# Fitting a nanobody to a helical face of a DUF2285 protein

The site on this DUF2285 domain-containing protein from Roseitalea posed a problem of mixed chemistry. Its helices presented aromatic and aliphatic side chains among arginines, a lysine and aspartates, so a binder had to cover greasy surface while accommodating charges of both signs. All structures and outcomes here came from computation, and no affinity was measured.

Target sequence: MRAYRDLAPTDEMLTGYDRRCFKLYIMLIDADDAGVPWDDSYPHLFDEPIGAHRQQAERRHRSHLHRARWMTAAGYRQLL

Starting nanobody, numbered sequentially along the chain: EVQLLESGGGLVQPGGSLRLSCAASGRTDDIFLMAWFRQAPGKERELVSEIVRNSNIKYADSVKGRFTISRDNSKNTLYLQMNSLKPEDTAVYYCNAAVFEDLGLYQYWGQGTLVTVSS

Structure prediction before any mutation:
Amino acid sequence: MRAYRDLAPTDEMLTGYDRRCFKLYIMLIDADDAGVPWDDSYPHLFDEPIGAHRQQAERRHRSHLHRARWMTAAGYRQLL
Amino acid sequence: EVQLLESGGGLVQPGGSLRLSCAASGRTDDIFLMAWFRQAPGKERELVSEIVRNSNIKYADSVKGRFTISRDNSKNTLYLQMNSLKPEDTAVYYCNAAVFEDLGLYQYWGQGTLVTVSS
Repeated sequence: MRAYRDLAPTDEMLTGYDRRCFKLYIMLIDADDAGVPWDDSYPHLFDEPIGAHRQQAERRHRSHLHRARWMTAAGYRQLL
Repeated sequence: EVQLLESGGGLVQPGGSLRLSCAASGRTDDIFLMAWFRQAPGKERELVSEIVRNSNIKYADSVKGRFTISRDNSKNTLYLQMNSLKPEDTAVYYCNAAVFEDLGLYQYWGQGTLVTVSS
């Protein structure tokens, strides 16, 4: 079992971490497209309560959603 | 595993319209993208249009403004509305789906449906 990183990668190439996060990225995109607020979806997506560290949870969510958007727009081609 | 079945091809005059359908069955929940490709006689298969997770849509320059891709998730069906058809659009059209499997994207293909644009 592994915790998700505080921040998603920003590399030009897909990383091993990105491959392990692929389903998380899809779920982040789907929830965001459906208009679900980040703090409603976060505990399920990251399997972690927000708790006392709300600012870090929001950063984690935002960073991984940003990476997910890049992955669906461009990065996925590196998997084809 | 995903199976794809295209339909809607046929003979049409220049300027006409056709609507292609691609019915997906099997493990359709995991489909990351769906696309239409085409292959004219003697040419390489080329991307016509694709849609990633129902949001990111791309079109080949040669079909922009004339073709529209869409997806009906309730029927697991991909559509290609083709308007203002030209003889150059004559080809076998293939449905494609990419599914995330084993830390990668695995592609599935239909058998194709023929579109002929001729006077």

At the start, Phe32 of the nanobody's CDR1 lay against the target's Phe22, Ile26, Met71, Thr72 and Tyr76. CDR2 supplied polar contacts, including hydrogen bonds from Glu50 and Lys58 to target Tyr76 and a salt bridge from Arg53 to target Asp30. CDR3 stretched from the target's Arg19 to its terminal Leu80. Each design added mutations to the best design so far and was compared with it.

## CDR3 and the helix bearing Phe22

The first design combined F100N and G104I in CDR3 and scored below the starting nanobody. Phe100 had rested on the target's Phe22 and Lys23, whereas the smaller, polar asparagine reached only Phe22. Ile104 found no lasting partner, and the backbone hydrogen bond from binder Leu103 to target Arg19 disappeared. The loop seemed to have given up a useful ring for bulk it could not use.

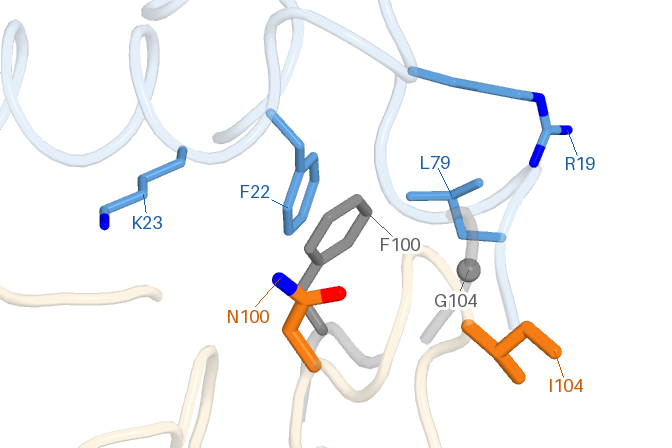
F100N and G104I beside target Arg19, Phe22, Lys23 and Leu79, with old side chains in gray, new ones in orange and target residues in blue. In every panel, a dashed line is a polar contact in that particular model; the text counts only contacts that most of the models share.

A98L with L103V, also in CDR3, was predicted to diminish binding sharply. Leu98 reached the target's Tyr76 and Leu80, where alanine had only brushed Leu80. Val103, however, lacked the leucine's backbone hydrogen bond to target Arg19 and its packing on Arg19 and Arg20, while binder Leu105 came away from Leu80. A poorly seated loop may have outweighed the new packing.

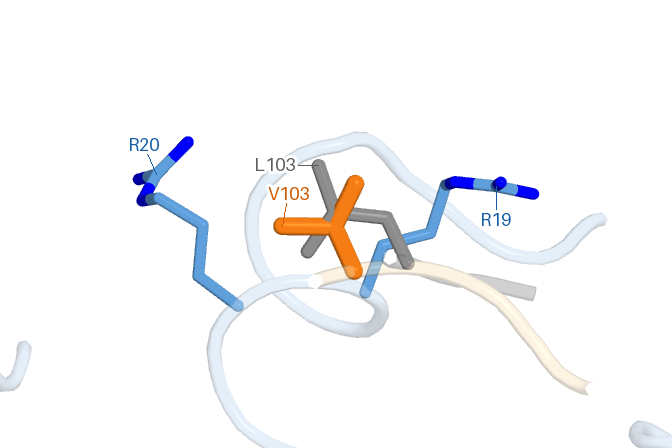
L103V with target Arg19 and Arg20.

Next, V52I and R53Y in CDR2, together with F100L, scored below the starting design. Tyr53 still covered target Ile26 but replaced the salt bridge to target Asp30 with a neutral hydrogen bond. Ile52 kept the target's Tyr76 and lost Thr72, while Leu100 retained the ring's partners. The missing charge pair was one plausible cost.

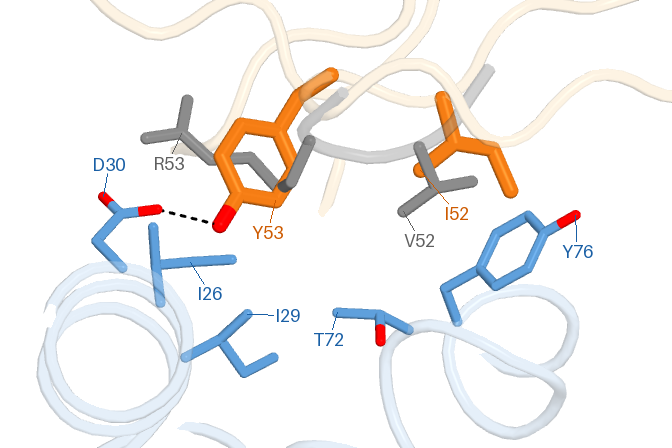
R53Y and V52I with target Ile26, Ile29, Asp30, Thr72 and Tyr76.

## Asp33 and the target's C-terminal end

The pairing of S55R in CDR2 with L105A in CDR3 was expected to enhance affinity. Ser55 had made no stable contact, but arginine was long enough to lie against target Asp33 and form a salt bridge, despite the nearby positive charge of target Arg69. Ala105 kept target Leu79 and gave up Phe22 and Leu80, the latter now met by binder Leu33. The new charge pair may have paid for the lost packing. Both mutations were carried forward.

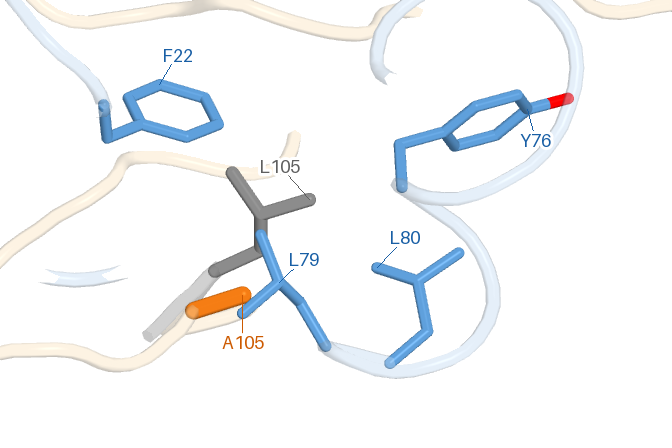
L105A with target Phe22, Tyr76, Leu79 and Leu80.

On that background, V52I, A98L and G104S scored above the best design so far, and all three were kept. The nanobody shifted its pose. Leu98 now packed against the target's Leu79 and Leu80, a good match of aliphatic surfaces, while Ile52 held Thr72 and Tyr76 as valine had, and Ser104 only grazed Arg19 and Phe22. Binder Arg53 also gained target Ile29. Leu98 had fared differently beside Leu105, so the smaller Ala105 may have made room for it, although no design tested that alone.

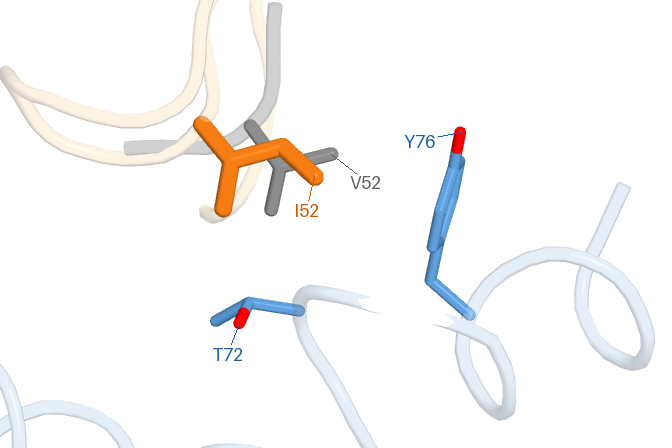
V52I with target Thr72 and Tyr76.

## The hydrophobic center and its CDR2 border

F100G with S104K was predicted to diminish binding severely, and no reliable pose emerged. In the shifted complex, Phe100 had spanned the target's Phe22, Ile26 and Leu79. Glycine offered no side chain to cover them, and lysine brought a positive charge to a position near target Arg19. Either could have been damaging.

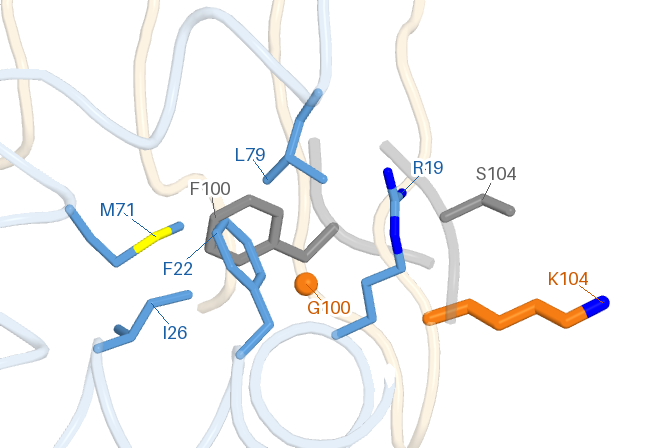
F100G and S104K with target Arg19, Phe22, Ile26, Met71 and Leu79.

The design carrying F32S and S104Q scored far below the best design so far and could not be placed with confidence either. Phe32 had covered the target's Met71, Thr72 and Tyr76, a surface that a small hydroxyl side chain would be ill suited to bury. Since Ser104 had contributed little contact, the lost ring was the likelier cause.

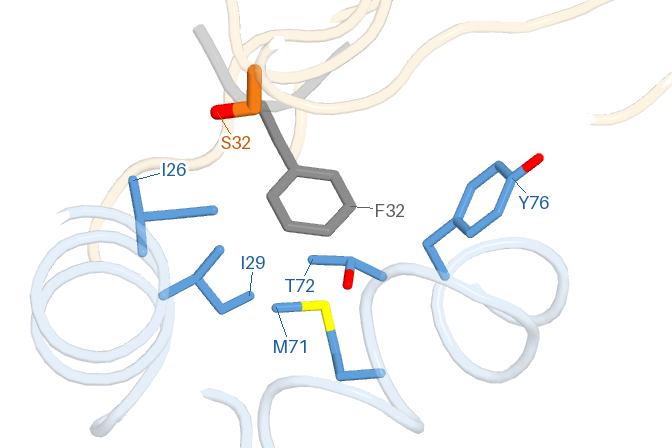
F32S with target Ile26, Ile29, Met71, Thr72 and Tyr76.

A large reduction in affinity was expected from I52T, R55E and L98V, which left the pose uncertain. Threonine put a polar group where isoleucine had met target Thr72 and Tyr76, and valine shortened the reach toward Leu79 and Leu80. Glutamate placed a negative charge where Arg55 had lain against target Asp33 and hydrogen-bonded to its backbone. Each change was chemically unpromising, but their effects could not be separated.

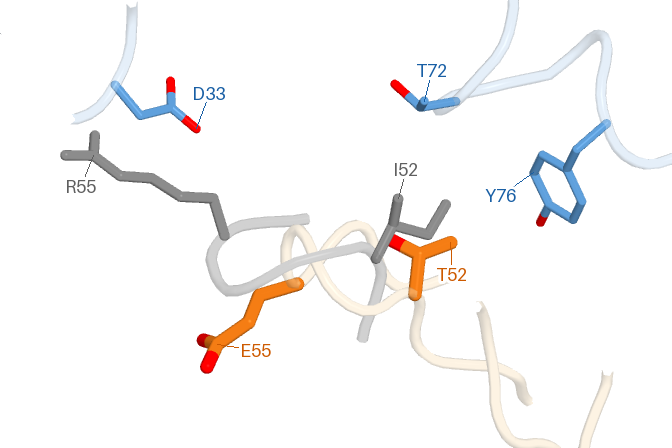
I52T and R55E with target Asp33, Thr72 and Tyr76.

R55T and F100Y together scored well below the best design so far. Thr55 hydrogen-bonded to target Asp33 but lacked the arginine's packing and charge. Tyr100 gained a hydrogen bond to the backbone of target Arg19 and kept Phe22 and Leu79, yet left Ile26. Binder Lys58 also lost its hydrogen bond to target Tyr76. The new polar contacts apparently did not make up for what they displaced.

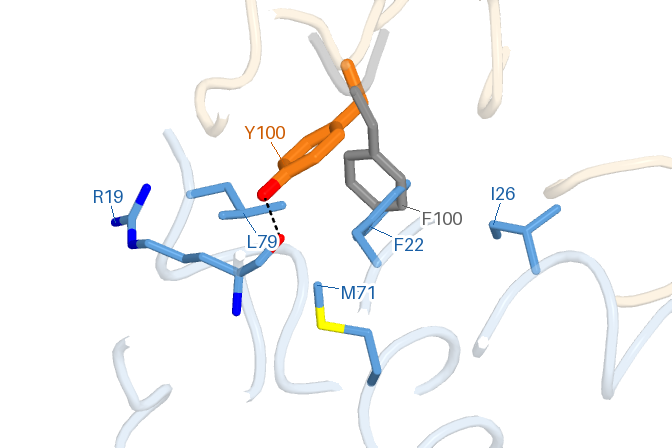
F100Y with target Arg19, Phe22, Ile26, Met71 and Leu79.

## From the Arg19 edge across to Asp30

The combination of N54R in CDR2 and L103V was predicted to boost binding, and it became the best design so far. Asn54 had had no steady partner, and Arg54 only skimmed target Asp33, though it may have added attraction to that acidic edge. This time Val103 preserved both the backbone hydrogen bond to target Arg19 and the packing on Arg19 and Arg20, so the earlier loss of those contacts had depended on context. The contacts changed too little to explain the gain clearly.

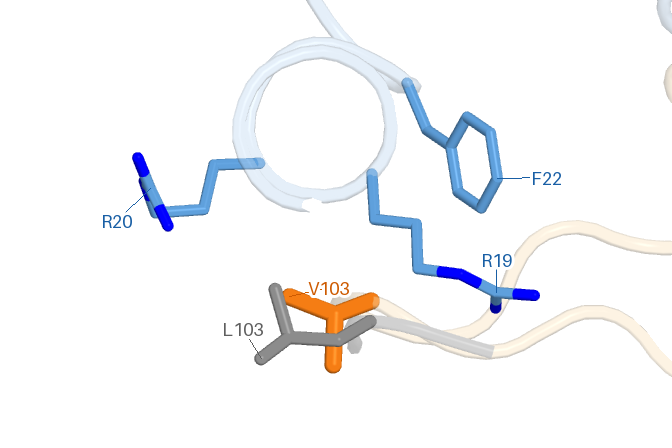
L103V with target Arg19, Arg20 and Phe22.

With F32D, L98M and Q107M, expected affinity was greatly reduced. The pose moved, and Asp32 formed a salt bridge with target Lys23 and touched Ile26, abandoning the ring's place on Met71, Thr72 and Tyr76. The binder's own Asp30 lost its salt bridge to that same lysine, so one charge pair merely replaced another. Met98 turned from the target's Leu79 and Leu80 to Tyr76, while Met107 covered both leucines, where glutamine had met only Leu80. Uprooting the aromatic contact probably cost more than these gains returned.

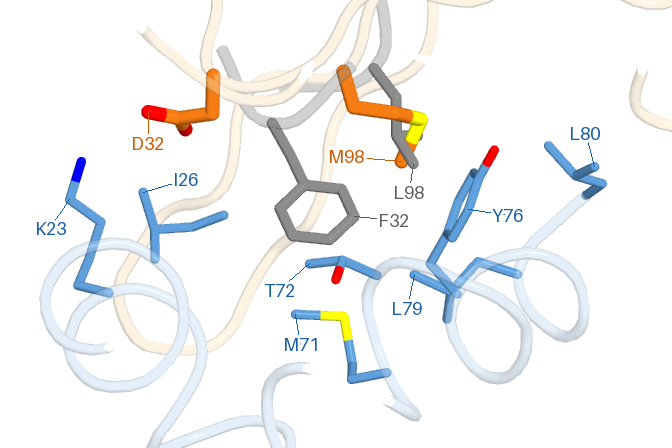
F32D and L98M with target Lys23, Ile26, Met71, Thr72, Tyr76, Leu79 and Leu80.

Reverting position 54 with R54N, alongside R55T and F100Y, gave a design that scored far below the best design so far. Both arginines near target Asp33 were gone, although Thr55 still touched it. Tyr100 again bonded to the backbone of target Arg19, and this time kept Phe22 but neither Ile26 nor Leu79. The added hydroxyl seemed to draw the ring away from its hydrophobic seat.

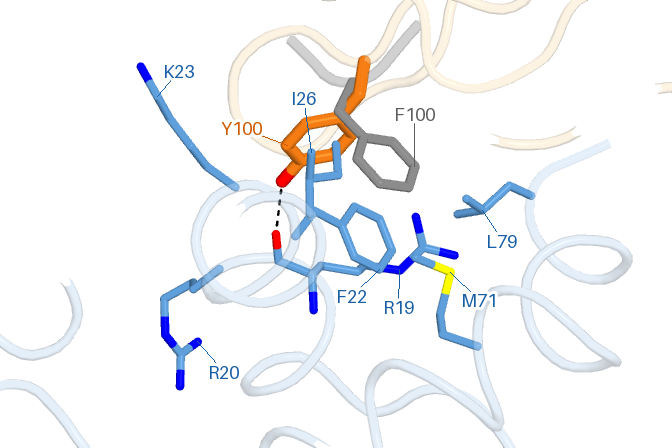
F100Y with target Arg19, Arg20, Phe22, Lys23, Ile26, Met71 and Leu79.

F32A with R53K was predicted to diminish binding heavily and yielded no dependable complex. Alanine was nonpolar but probably too small to replace the ring on target Met71, Thr72 and Tyr76. Lysine kept the charge, though not the flat guanidinium group, of an arginine that had lain along target Ile26 and Ile29 and paired with Asp30. With the ring also removed, lysine could not be judged alone.

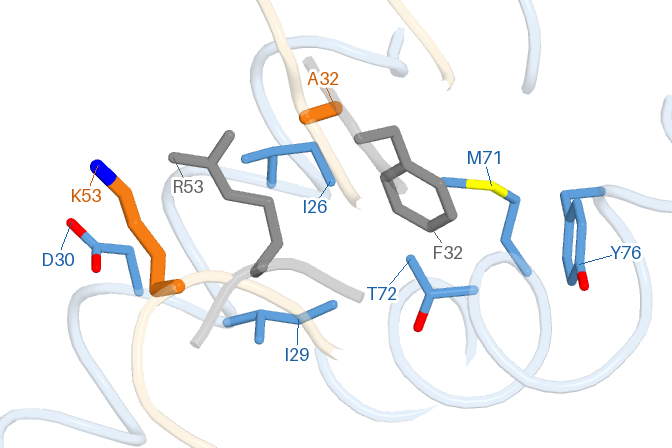
F32A and R53K with target Ile26, Ile29, Asp30, Met71, Thr72 and Tyr76.

## The rim and the neighboring packing positions

R55Y, N56D and V103Q scored about level with the best design so far, which stayed in place. Tyr55 packed on target Asp33 without the arginine's backbone hydrogen bond. Asp56, replacing an asparagine that had only brushed the target, formed a salt bridge with target Arg69 but sat near the like charge of Asp33. These effects may have cancelled. Gln103 kept the valine's contacts with target Arg19 and Arg20, suggesting some latitude in that side chain.

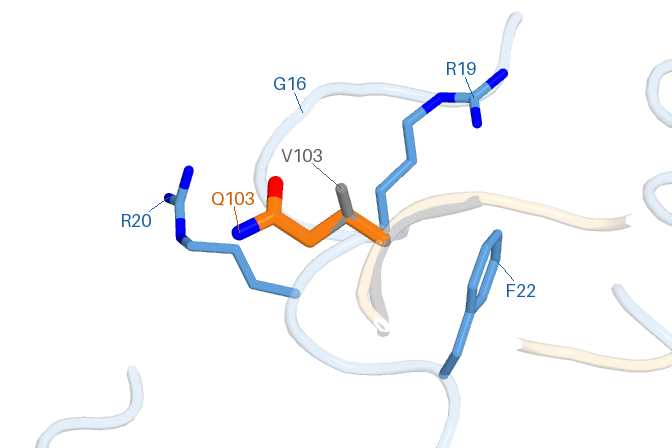
V103Q with target Gly16, Arg19, Arg20 and Phe22.

Affinity was expected to be reduced by L33M, N56D and S104V. Met33 in CDR1 packed on target Tyr76 as leucine had, and Val104 was as peripheral as serine. Asp56 made no bridge to target Arg69 here, leaving an unpaired charge, and binder Asp30 lost target Lys23. Binder Arg55 gained a salt bridge to target Asp33, however, so the contacts gave no clear explanation.

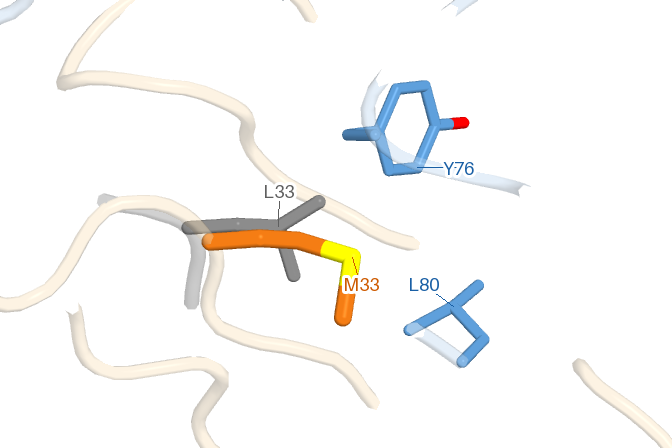
L33M with target Tyr76 and Leu80.

The conservative pair I52V and F100L scored below the best design so far. Val52 kept the target's Thr72 and Tyr76, but Leu100 covered only Phe22 and Ile26, falling short of Leu79. Binder Arg53 also slipped off Ile26. Smaller side chains presumably filled this surface less completely.

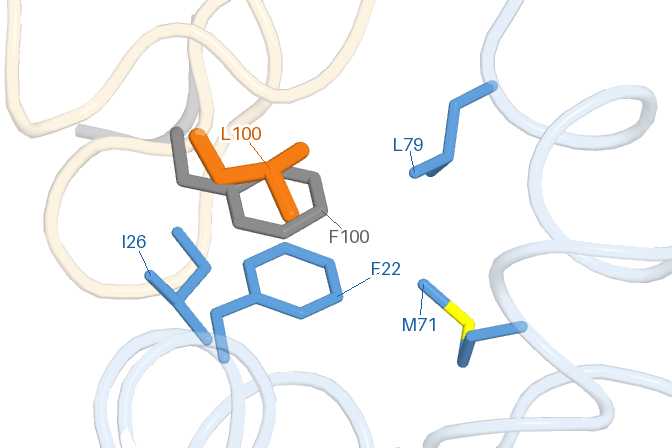
F100L with target Phe22, Ile26, Met71 and Leu79.

For R53W, F100L and V103S, the prediction was greatly diminished binding. Trp53 packed on target Ile26 and hydrogen-bonded to Asp30, but lost the salt bridge and Ile29. Leu100 retained only target Phe22, and Ser103 stayed against Arg19 and Arg20 without the backbone hydrogen bond. New salt bridges from binder Glu50 to target Arg77 and from binder Arg55 to target Asp33 apparently could not offset these losses.

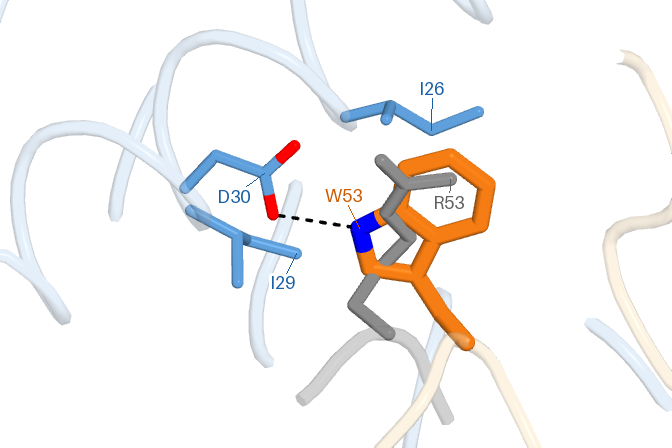
R53W with target Ile26, Ile29 and Asp30.

## What the site asked of a binder

The best design overall carried V52I, N54R, S55R, A98L, L103V, G104S and L105A. It scored far above the starting nanobody, with a confidently predicted interface.

Final sequence: EVQLLESGGGLVQPGGSLRLSCAASGRTDDIFLMAWFRQAPGKERELVSEIIRRRNIKYADSVKGRFTISRDNSKNTLYLQMNSLKPEDTAVYYCNALVFEDVSAYQYWGQGTLVTVSS

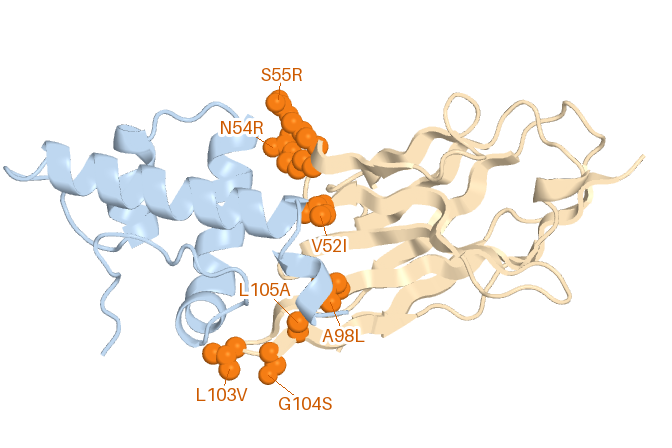
The final complex, with the target in pale blue, the binder in pale orange and side chains that differ from the start as orange spheres.

Because mutations always came in groups, the preferences at single positions remained inferences. The predictions favored two phenylalanines at the center: binder Phe32 on the target's Met71, Thr72 and Tyr76, and Phe100 on its Phe22, Ile26 and Leu79. They also favored Arg53, which combined packing with a salt bridge to target Asp30. Every design that replaced one of these three scored lower.

Around them, the favored arrangement placed the binder's aliphatic Leu33 and Ile52 against target Tyr76, with Glu50 and Lys58 hydrogen-bonding to it, and set Leu98 with a small Ala105 at the target's terminal leucines. Arginines at binder positions 54 and 55 suited the edge near target Asp33, although tyrosine at 55 was tolerated in one combination. Position 103 accepted valine or glutamine when its backbone bond to target Arg19 survived, and position 104 fared best as a small residue.

The predictions argued against shrinking either central ring or making it polar, removing the charge at 53, placing an acid at 55, and accepting new polar contacts at the expense of hydrophobic packing.